The binder covers a largely hydrophobic surface on a DUF192 domain-containing protein from an Armatimonadota bacterium. On one side is a short helix with exposed aliphatic side chains and a pair of arginines close together. On the other are loops that present a phenylalanine, a histidine and a tryptophan. The binder is a 69-residue minibinder with four helices.

Target sequence: MSIVTDSGRMIAEQIHWARTPIGQLRGLIGRDFRLGEALLLPHCPQIHTAFLAYPIDVAFCSGSEQAGYRVLSIQTLTPWQVSRFVPGVTLAIEMRISSPLPSLEAGCVLILR

Starting binder sequence: DEEEELAFLRRYLGELLGEAGEALFRAIEESPSVAEVERRLRALPGVTDEQIAVLVFMHLGYVRRRAAQ

Predicted structure:
Amino acid sequence: MSIVTDSGRMIAEQIHWARTPIGQLRGLIGRDFRLGEALLLPHCPQIHTAFLAYPIDVAFCSGSEQAGYRVLSIQTLTPWQVSRFVPGVTLAIEMRISSPLPSLEAGCVLILR
Amino acid sequence: DEEEELAFLRRYLGELLGEAGEALFRAIEESPSVAEVERRLRALPGVTDEQIAVLVFMHLGYVRRRAAQ
């Protein structure tokens, strides 16, 4: 599966899910993601970057897979930070730095395809 | 599963940091309070105040997640 905008712009070519609470605590620790890979964390309104080997871009979204995910906030984090808390989040998307995420406008709609 | 993720974290931190990594993960996992996790982390060589703040966040997340089981 991939992530695209509602206009069809490619955001991520491959996705991975962190659905369990401990899987979300681990996040990208010990995962060597390439550009174009994304980690998807359901209902995660705040993330940390402890032990990460690289900076990441994070999109915090509301909505659903059926309705599309609306971007609420984009944050870029270096290792050893905690993100700002974002209320109303149903999905967080983590990608290695230099992803397309920072180019997105707030309110942009993302689709899993 | 979650136990697999925990086993990975424990092993990964041990490989990354040696004995200090194992002590760090145990501090996150076992500490009964924020004050205790901070005390244990300050006793480890090379752990900065900024890193302790992030590790406290990680500890609170661990406790919250385990309580939700």
């Amino acid at each position: 599966m991939s992530i695209v905008t509602d206009s069809g712009r490619m955001i991520a070519e491959q996705i991975h899910w962190a659905r369990t609470p401990i899987g979300q605590l681990r996040g990208l620790i010990g995962r060597d993601f390439r550009l174009g890979e994304a980690l998807l964390l359901p209902h995660c309104p705040q993330i940390h970057t402890a032990f990460l080997a690289y900076p990441i871009d994070v999109a915090f979204c509301s909505g659903s897979e059926q309705a599309g995910y609306r971007v609420l906030s984009i944050q870029t984090l270096t290792p050893w930070q905690v993100s700002r808390f974002v209320p109303g989040v149903t999905l967080a998307i983590e990608m290695r730095i230099s992803s397309p995420l920072p180019s997105l406008e707030a309110g942009c709609v993302l689709i899993l395809r | 599963d979650e136990e697999e993720e925990l086993a990975f974290l424990r092993r990964y931190l041990g490989e990354l940091l040696g004995e200090a990594g194992e002590a760090l993960f145990r501090a996150i996992e076992e500490s009964p309070s924020v004050a205790e996790v901070e005390r244990r982390l300050r006793a480890l060589p090379g752990v900065t105040d900024e890193q302790i703040a992030v590790l406290v966040f990680m500890h609170l997340g661990y406790v919250r997640r385990r309580a939700a089981q």

At the start, the binder's first helix runs along target Ile22, Arg26 and Ile29, with binder Glu5 forming salt bridges to target Arg26 and Arg31. Its fourth helix stretches from target Trp80 and Val82, past His48, to Leu25 and Pro21. Target Phe51 meets side chains from helices 1, 2 and 4.

All the structures and outcomes here come from computational prediction of the interface, and none is measured. Each variant is built on the incumbent, meaning the best design so far, and compared with it. Substitutions always refer to the binder.

## Variant 1: L17F, G61L, R65Y

With L17F, G61L and R65Y, computed binding goes up. Binder Leu17 only grazes target Phe51, whereas Phe17 rests against it. In helix 4, Leu61 reaches target Leu25 where glycine makes no lasting contact, and Tyr65 takes over the arginine's place against target Pro21 and Ile22. Better coverage of nonpolar surface is the likely reason, though the individual contributions can't be separated. This becomes the incumbent.

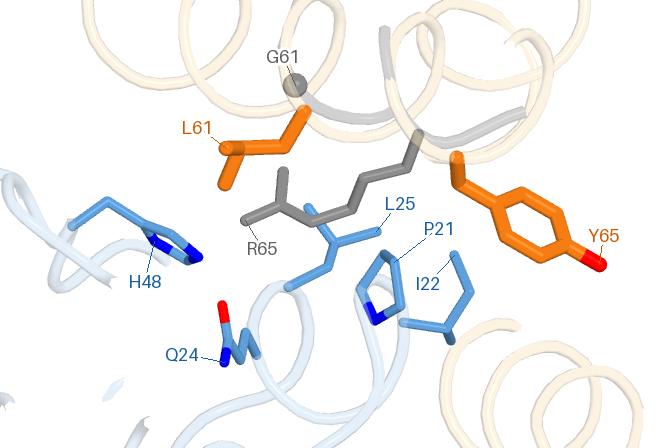
R65Y and G61L near target Pro21, Ile22 and Leu25, with old side chains in gray, new ones in orange and target residues in blue. These views use one predicted model apiece and draw its polar contacts as dashes; the text goes by what most predictions agree on, which may be fewer bonds.

## Variant 2: L9W, Y12L, L13W

Combining L9W, Y12L and L13W in helix 1 sends computed binding sharply down. Trp9 keeps the leucine's contacts with target Arg26 and Ile29 and adds Leu25 and Phe51, while binder Trp13 stays on target Phe51. However, position 12 leaves target Ile29 and Gly30 for Phe51, and binder Glu2 loses its hold on target Thr20 and Ile22. The bulky rings may be displacing the helix, so extra contacts need not mean a better fit.

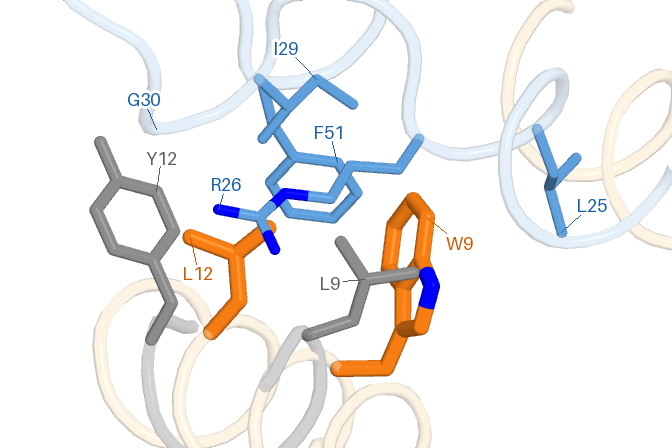
L9W and Y12L beside target Leu25, Arg26, Ile29, Gly30 and Phe51.

## Variant 3: E5D, E50R

E5D and E50R leave computed binding about where it is. The shorter Asp5 preserves the salt bridges to target Arg26 and Arg31, and leans on Arg26 instead of Ile22 and Gly23. Binder Arg50 adds a hydrogen bond to the backbone of target Trp80, but the pair brings no net gain and the incumbent stays.

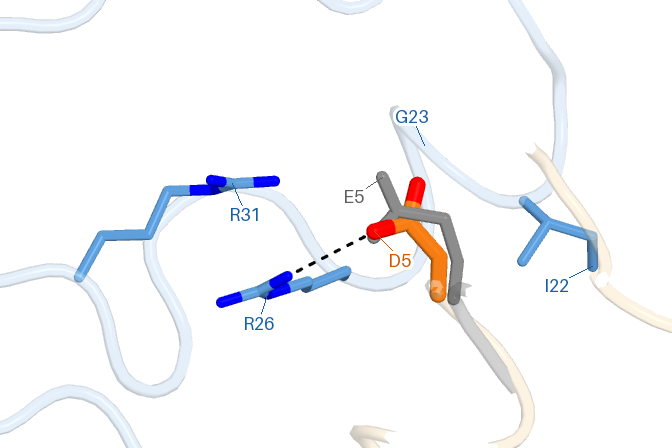
E5D with target Ile22, Gly23, Arg26 and Arg31.

## Variant 4: E2N, F8W, Y65S

For E2N, F8W and Y65S, computed binding goes down. Asn2 hydrogen-bonds to target Thr20 but lacks the glutamate's bond to the Ile22 backbone. Binder Trp8 still lies on target Arg26 and Gly30, and binder Ser65 still touches target Pro21 and Ile22, though serine offers far less surface than tyrosine. Either that shrinkage or the missing backbone bond could matter.

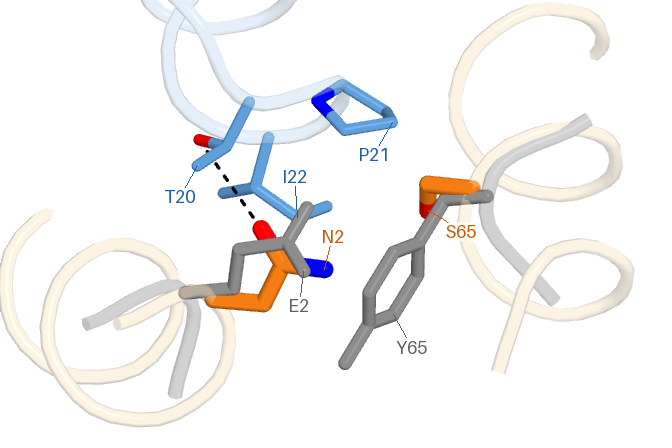
E2N and Y65S around target Thr20, Pro21 and Ile22.

## Variant 5: E5D, P32R, A68R

E5D, this time with P32R and A68R, makes no appreciable difference to computed binding. Asp5 again pairs with target Arg26 and Arg31. Binder positions 32, in a loop, and 68, at the end of helix 4, have no persistent contact with the target before or after. Nothing is carried forward.

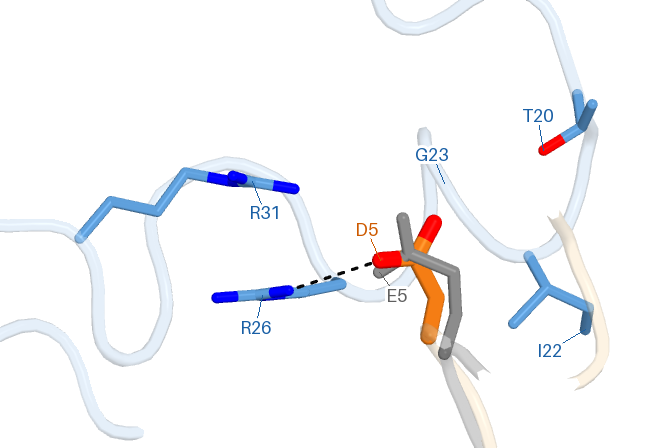
E5D among target Thr20, Ile22, Gly23, Arg26 and Arg31.

## Variant 6: L6M, L55F, F57L

L6M, L55F and F57L together bring computed binding down a long way. Binder Phe57 spans target Gln46, Ile47, His48 and Val82, of which leucine reaches only Val82. Binder Phe55 keeps target Phe51 but loses Trp80, while binder Met6 remains on target Ile22. A poorer fit of helix 4 against the target's loops seems the likeliest cause.

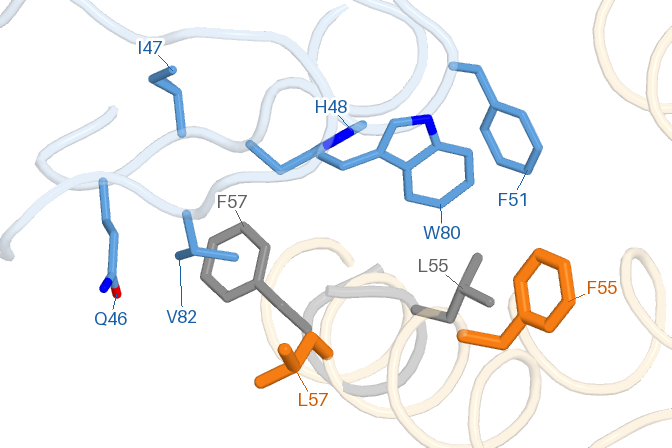
F57L and L55F with target Gln46, Ile47, His48, Phe51, Trp80 and Val82.

## Variant 7: L9G, F17I

After L9G and F17I, computed binding falls steeply. Glycine has no side chain to fill the place of Leu9 against target Arg26 and Ile29, and it also tends to destabilize helices. Binder Ile17 still meets target Phe51, so position 9 is the stronger suspect. Binder Glu2 also loses its hydrogen bond to the target backbone.

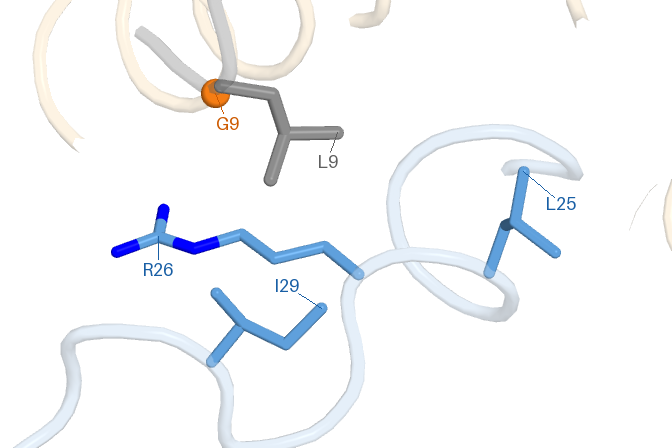
L9G opposite target Leu25, Arg26 and Ile29.

## Variant 8: E5D, L24M, V63A

When E5D is joined by L24M and V63A, computed binding goes up, and all three enter the incumbent. Asp5 retains the salt bridges, Met24 in helix 2 replaces leucine against target Phe51, and binder Ala63 stays off the interface. Binder Tyr62 also picks up target Leu25. Since the earlier variants with E5D are neutral, the flexible methionine may be fitting the ring better, but the contacts don't settle it.

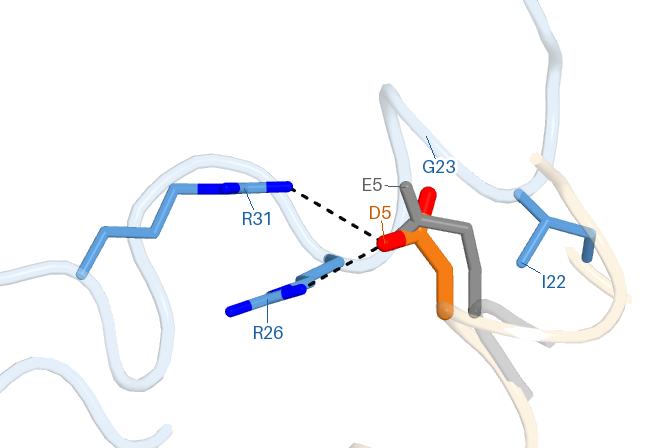
E5D facing target Arg26 and Arg31, with Ile22 and Gly23 also drawn.

## Variant 9: E50R, F57V, A68R

E50R, F57V and A68R take computed binding down. Val57 holds on to target Val82 but gives up Gln46 and His48, much as leucine does there. Binder Arg50 bonds to the backbone of target Trp80 and binder Arg68 brushes target Pro21, apparently without making up for the lost ring.

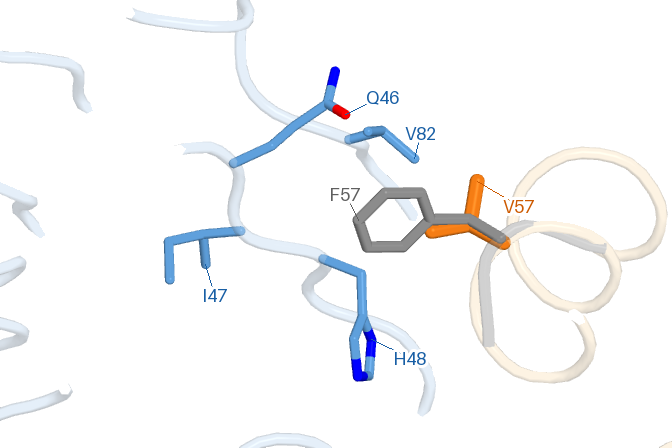
F57V beside target Gln46, Ile47, His48 and Val82.

## Variant 10: V37L, F57V

Pairing V37L with F57V also lowers computed binding. Position 37, in helix 3, does not engage the target with either side chain. Val57 reaches target His48 and Val82 here but misses Gln46, and farther along helix 4, Tyr62 and Tyr65 let go of target Leu25 and Pro21, respectively. The shared substitution points to valine being too small for this site.

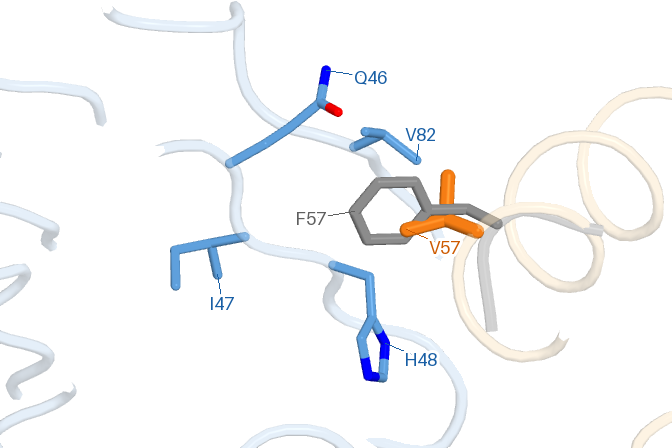
F57V and the target loop residues Gln46, Ile47, His48 and Val82.

## Variant 11: L6F, L9E, F25Y

With L6F, L9E and F25Y, computed binding drops heavily. The complex can't be placed reliably, so there are no new contacts to interpret. In the incumbent, Leu6 sits on target Ile22, Leu9 on target Arg26 and Ile29, and Phe25 just skims target Leu25. Burying a charge at position 9 is a plausible problem, although that is only a chemical inference.

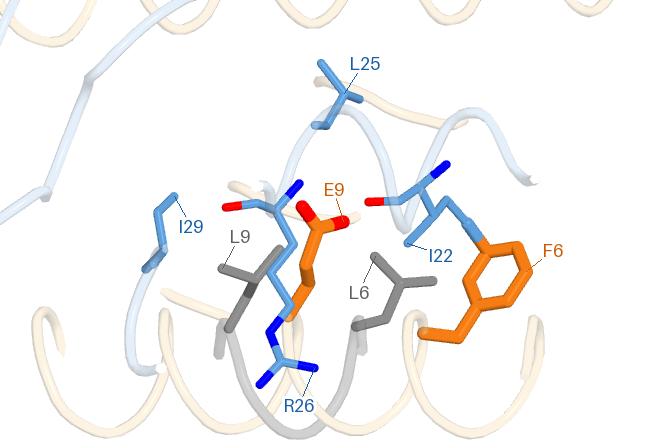
L9E and L6F with target Ile22, Leu25, Arg26 and Ile29.

## Variant 12: E2D, R64E

E2D and R64E move computed binding up, giving a new incumbent. In the previous one, Glu2 simply rests against target Thr20 and Ile22, whereas binder Asp2 hydrogen-bonds to target Thr20 and the Ile22 backbone. A short carboxylate suits the start of a helix, where backbone NH groups are exposed. Binder position 64 has no stable contact either way, but its charge reversal could contribute from a distance.

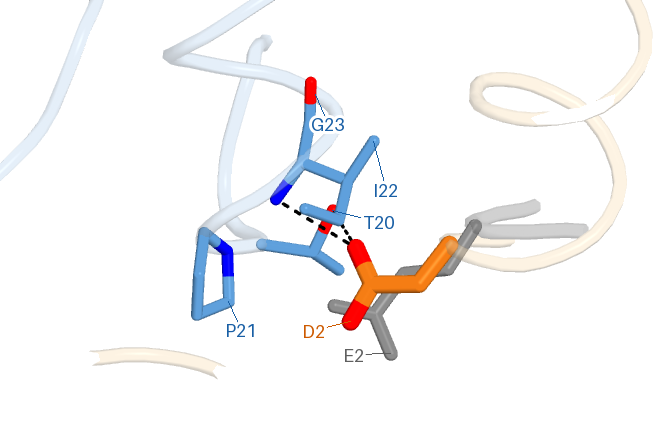
E2D next to target Thr20, Pro21, Ile22 and Gly23.

## Variant 13: D2E, L6M, L9E

The set D2E, L6M and L9E drives computed binding far down. Glu9 hydrogen-bonds to the backbone of target Arg26 but abandons Ile29. Binder Glu2 loses the aspartate's hydrogen bonds, while Met6 stays on target Ile22. This second large drop involving L9E suggests that a polar bond is a poor trade for leucine's hydrophobic fit.

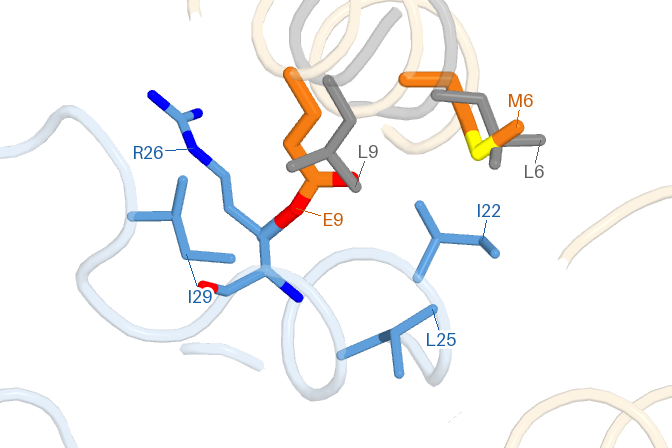
L9E and L6M alongside target Ile22, Leu25, Arg26 and Ile29.

## Variant 14: D2E, G14P, V37L

With D2E, G14P and V37L, computed binding is essentially unchanged, and the incumbent stands. Glu2 loses the hydrogen bond to target Thr20 but keeps the one to the Ile22 backbone. Binder Pro14 and Leu37 lie outside the interface. Glutamate can evidently serve here, which cautions against crediting the gain in variant 12 to aspartate alone.

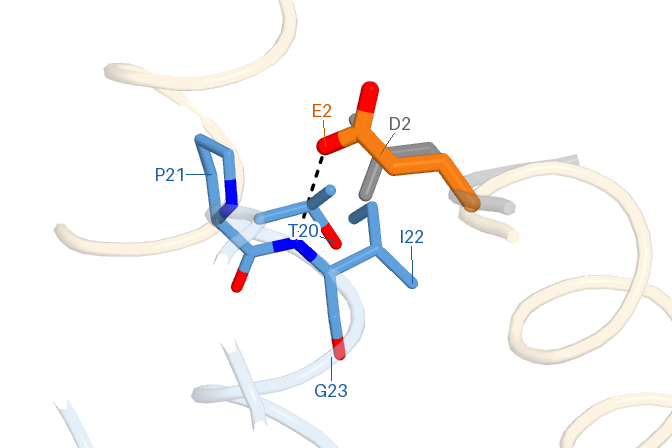
D2E near target Thr20, Pro21, Ile22 and Gly23.

## Variant 15: E50R, F57V, A68R

E50R, F57V and A68R return on the updated incumbent, and computed binding goes down again. Val57 keeps only target Val82, binder Arg50 bonds to the backbone of target Trp80, and binder Arg68 finds no lasting partner. The repeat strengthens the case for a broad ring across target Gln46 and His48.

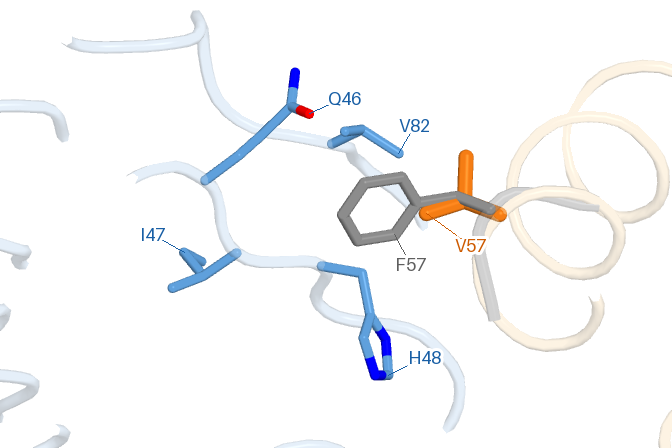
F57V shown with target Gln46, Ile47, His48 and Val82.

## Variant 16: D5L, Y65F

D5L with Y65F reduces computed binding. Leu5 still touches target Ile22 but cannot form salt bridges with Arg26 and Arg31, and binder Asp2 loses its bond to the target backbone. Phe65 preserves the tyrosine's contacts with target Pro21 and Ile22, so the missing negative charge is the more likely explanation.

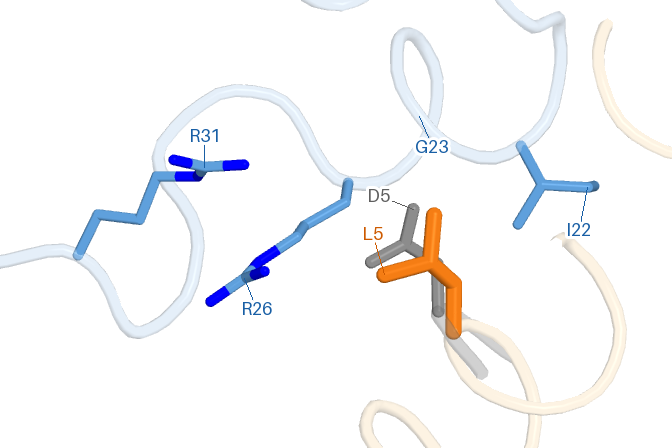
D5L opposite target Ile22, Gly23, Arg26 and Arg31.

## Variant 17: L6M, L13N

L6M and L13N bring computed binding down. The partners are unchanged, with Met6 on target Ile22 and Asn13 on target Phe51, so the contacts alone don't explain it. A polar amide is probably a poorer neighbor for that ring than leucine, though a cost from methionine can't be excluded.

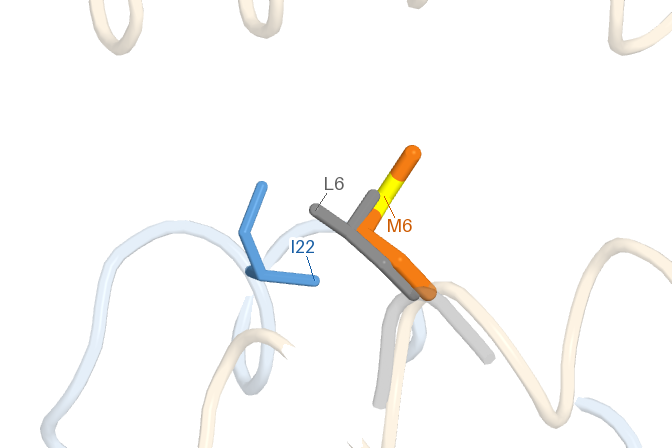
L6M beside target Ile22.

## Variant 18: L6F, Y12L, Q51Y

Under L6F, Y12L and Q51Y, computed binding goes down sharply. Binder Tyr12 lies across target Ile29 and Gly30, whereas leucine makes only glancing contact with Ile29 and Phe51. Binder Phe6 and Tyr51 remain on target Ile22 and Trp80, respectively, but binder Met24 comes away from target Phe51. Both variants containing Y12L fare badly, though neither isolates it.

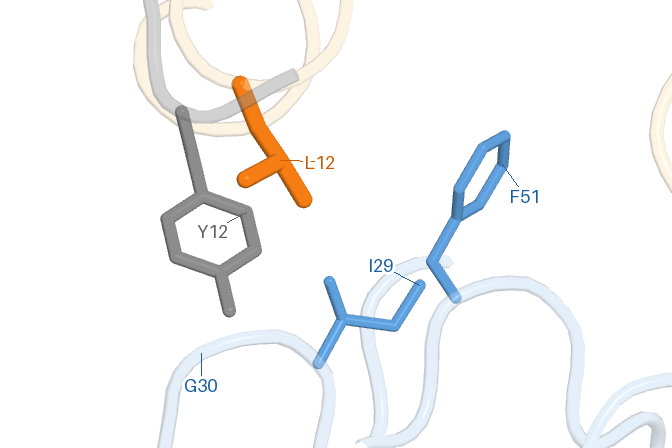
Y12L with target Ile29, Gly30 and Phe51.

## Variant 19: D2W, M24W, Y65M

D2W, M24W and Y65M produce a large fall in computed binding. Trp2 lies against target Thr20 and Ile22 without the aspartate's hydrogen bonds. Binder Trp24 leaves target Phe51 and scarcely reaches Leu25, while binder Met65 keeps target Pro21 but trades Ile22 for Leu25. Lost polar anchoring and excess bulk may both contribute.

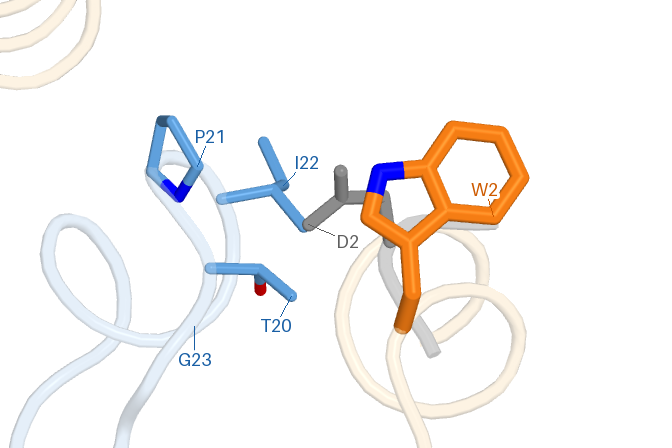
D2W against target Thr20, Pro21, Ile22 and Gly23.

## What the target wants from a binder

The best design overall is variant 12, whose computed binding is far above that of the start. It carries E2D, E5D, L17F, L24M, G61L, V63A, R64E and R65Y, and its interface is predicted with confidence.

Final binder sequence: DDEEDLAFLRRYLGELFGEAGEAMFRAIEESPSVAEVERRLRALPGVTDEQIAVLVFMHLLYAEYRAAQ

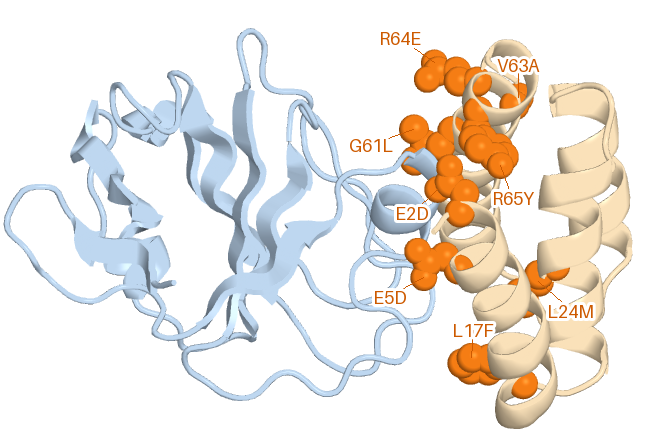
The final complex, with the target in pale blue, the binder in pale orange and side chains that differ from the start as orange spheres.

The predictions favor a closely fitted hydrophobic center. On the binder, that means leucine at 9 against target Arg26 and Ile29, tyrosine at 12 over target Ile29 and Gly30, and phenylalanine at 57 across target Gln46, His48 and Val82. Target Phe51 is best surrounded by nonpolar side chains, here binder Leu13, Phe17, Met24, Leu55 and Met58. Binder Val54 covers the loop around target Trp80, while binder Leu6, Leu61, Tyr62 and Tyr65 cover the exposed face of the target helix.

At the edge, they favor acidic residues: one at binder position 2 to accept hydrogen bonds at the start of the target helix, and one at 5 to pair with target Arg26 and Arg31. Aspartate and glutamate both appear workable.

They disfavor glycine, glutamate or tryptophan at binder position 9, smaller aliphatic residues at 12 or 57, a polar residue at 13, tryptophan at 24, and removal of either acid. Added arginines at the periphery show no benefit. Because every variant combines substitutions, the firmest lessons are those that recur, above all keeping Leu9 and Phe57.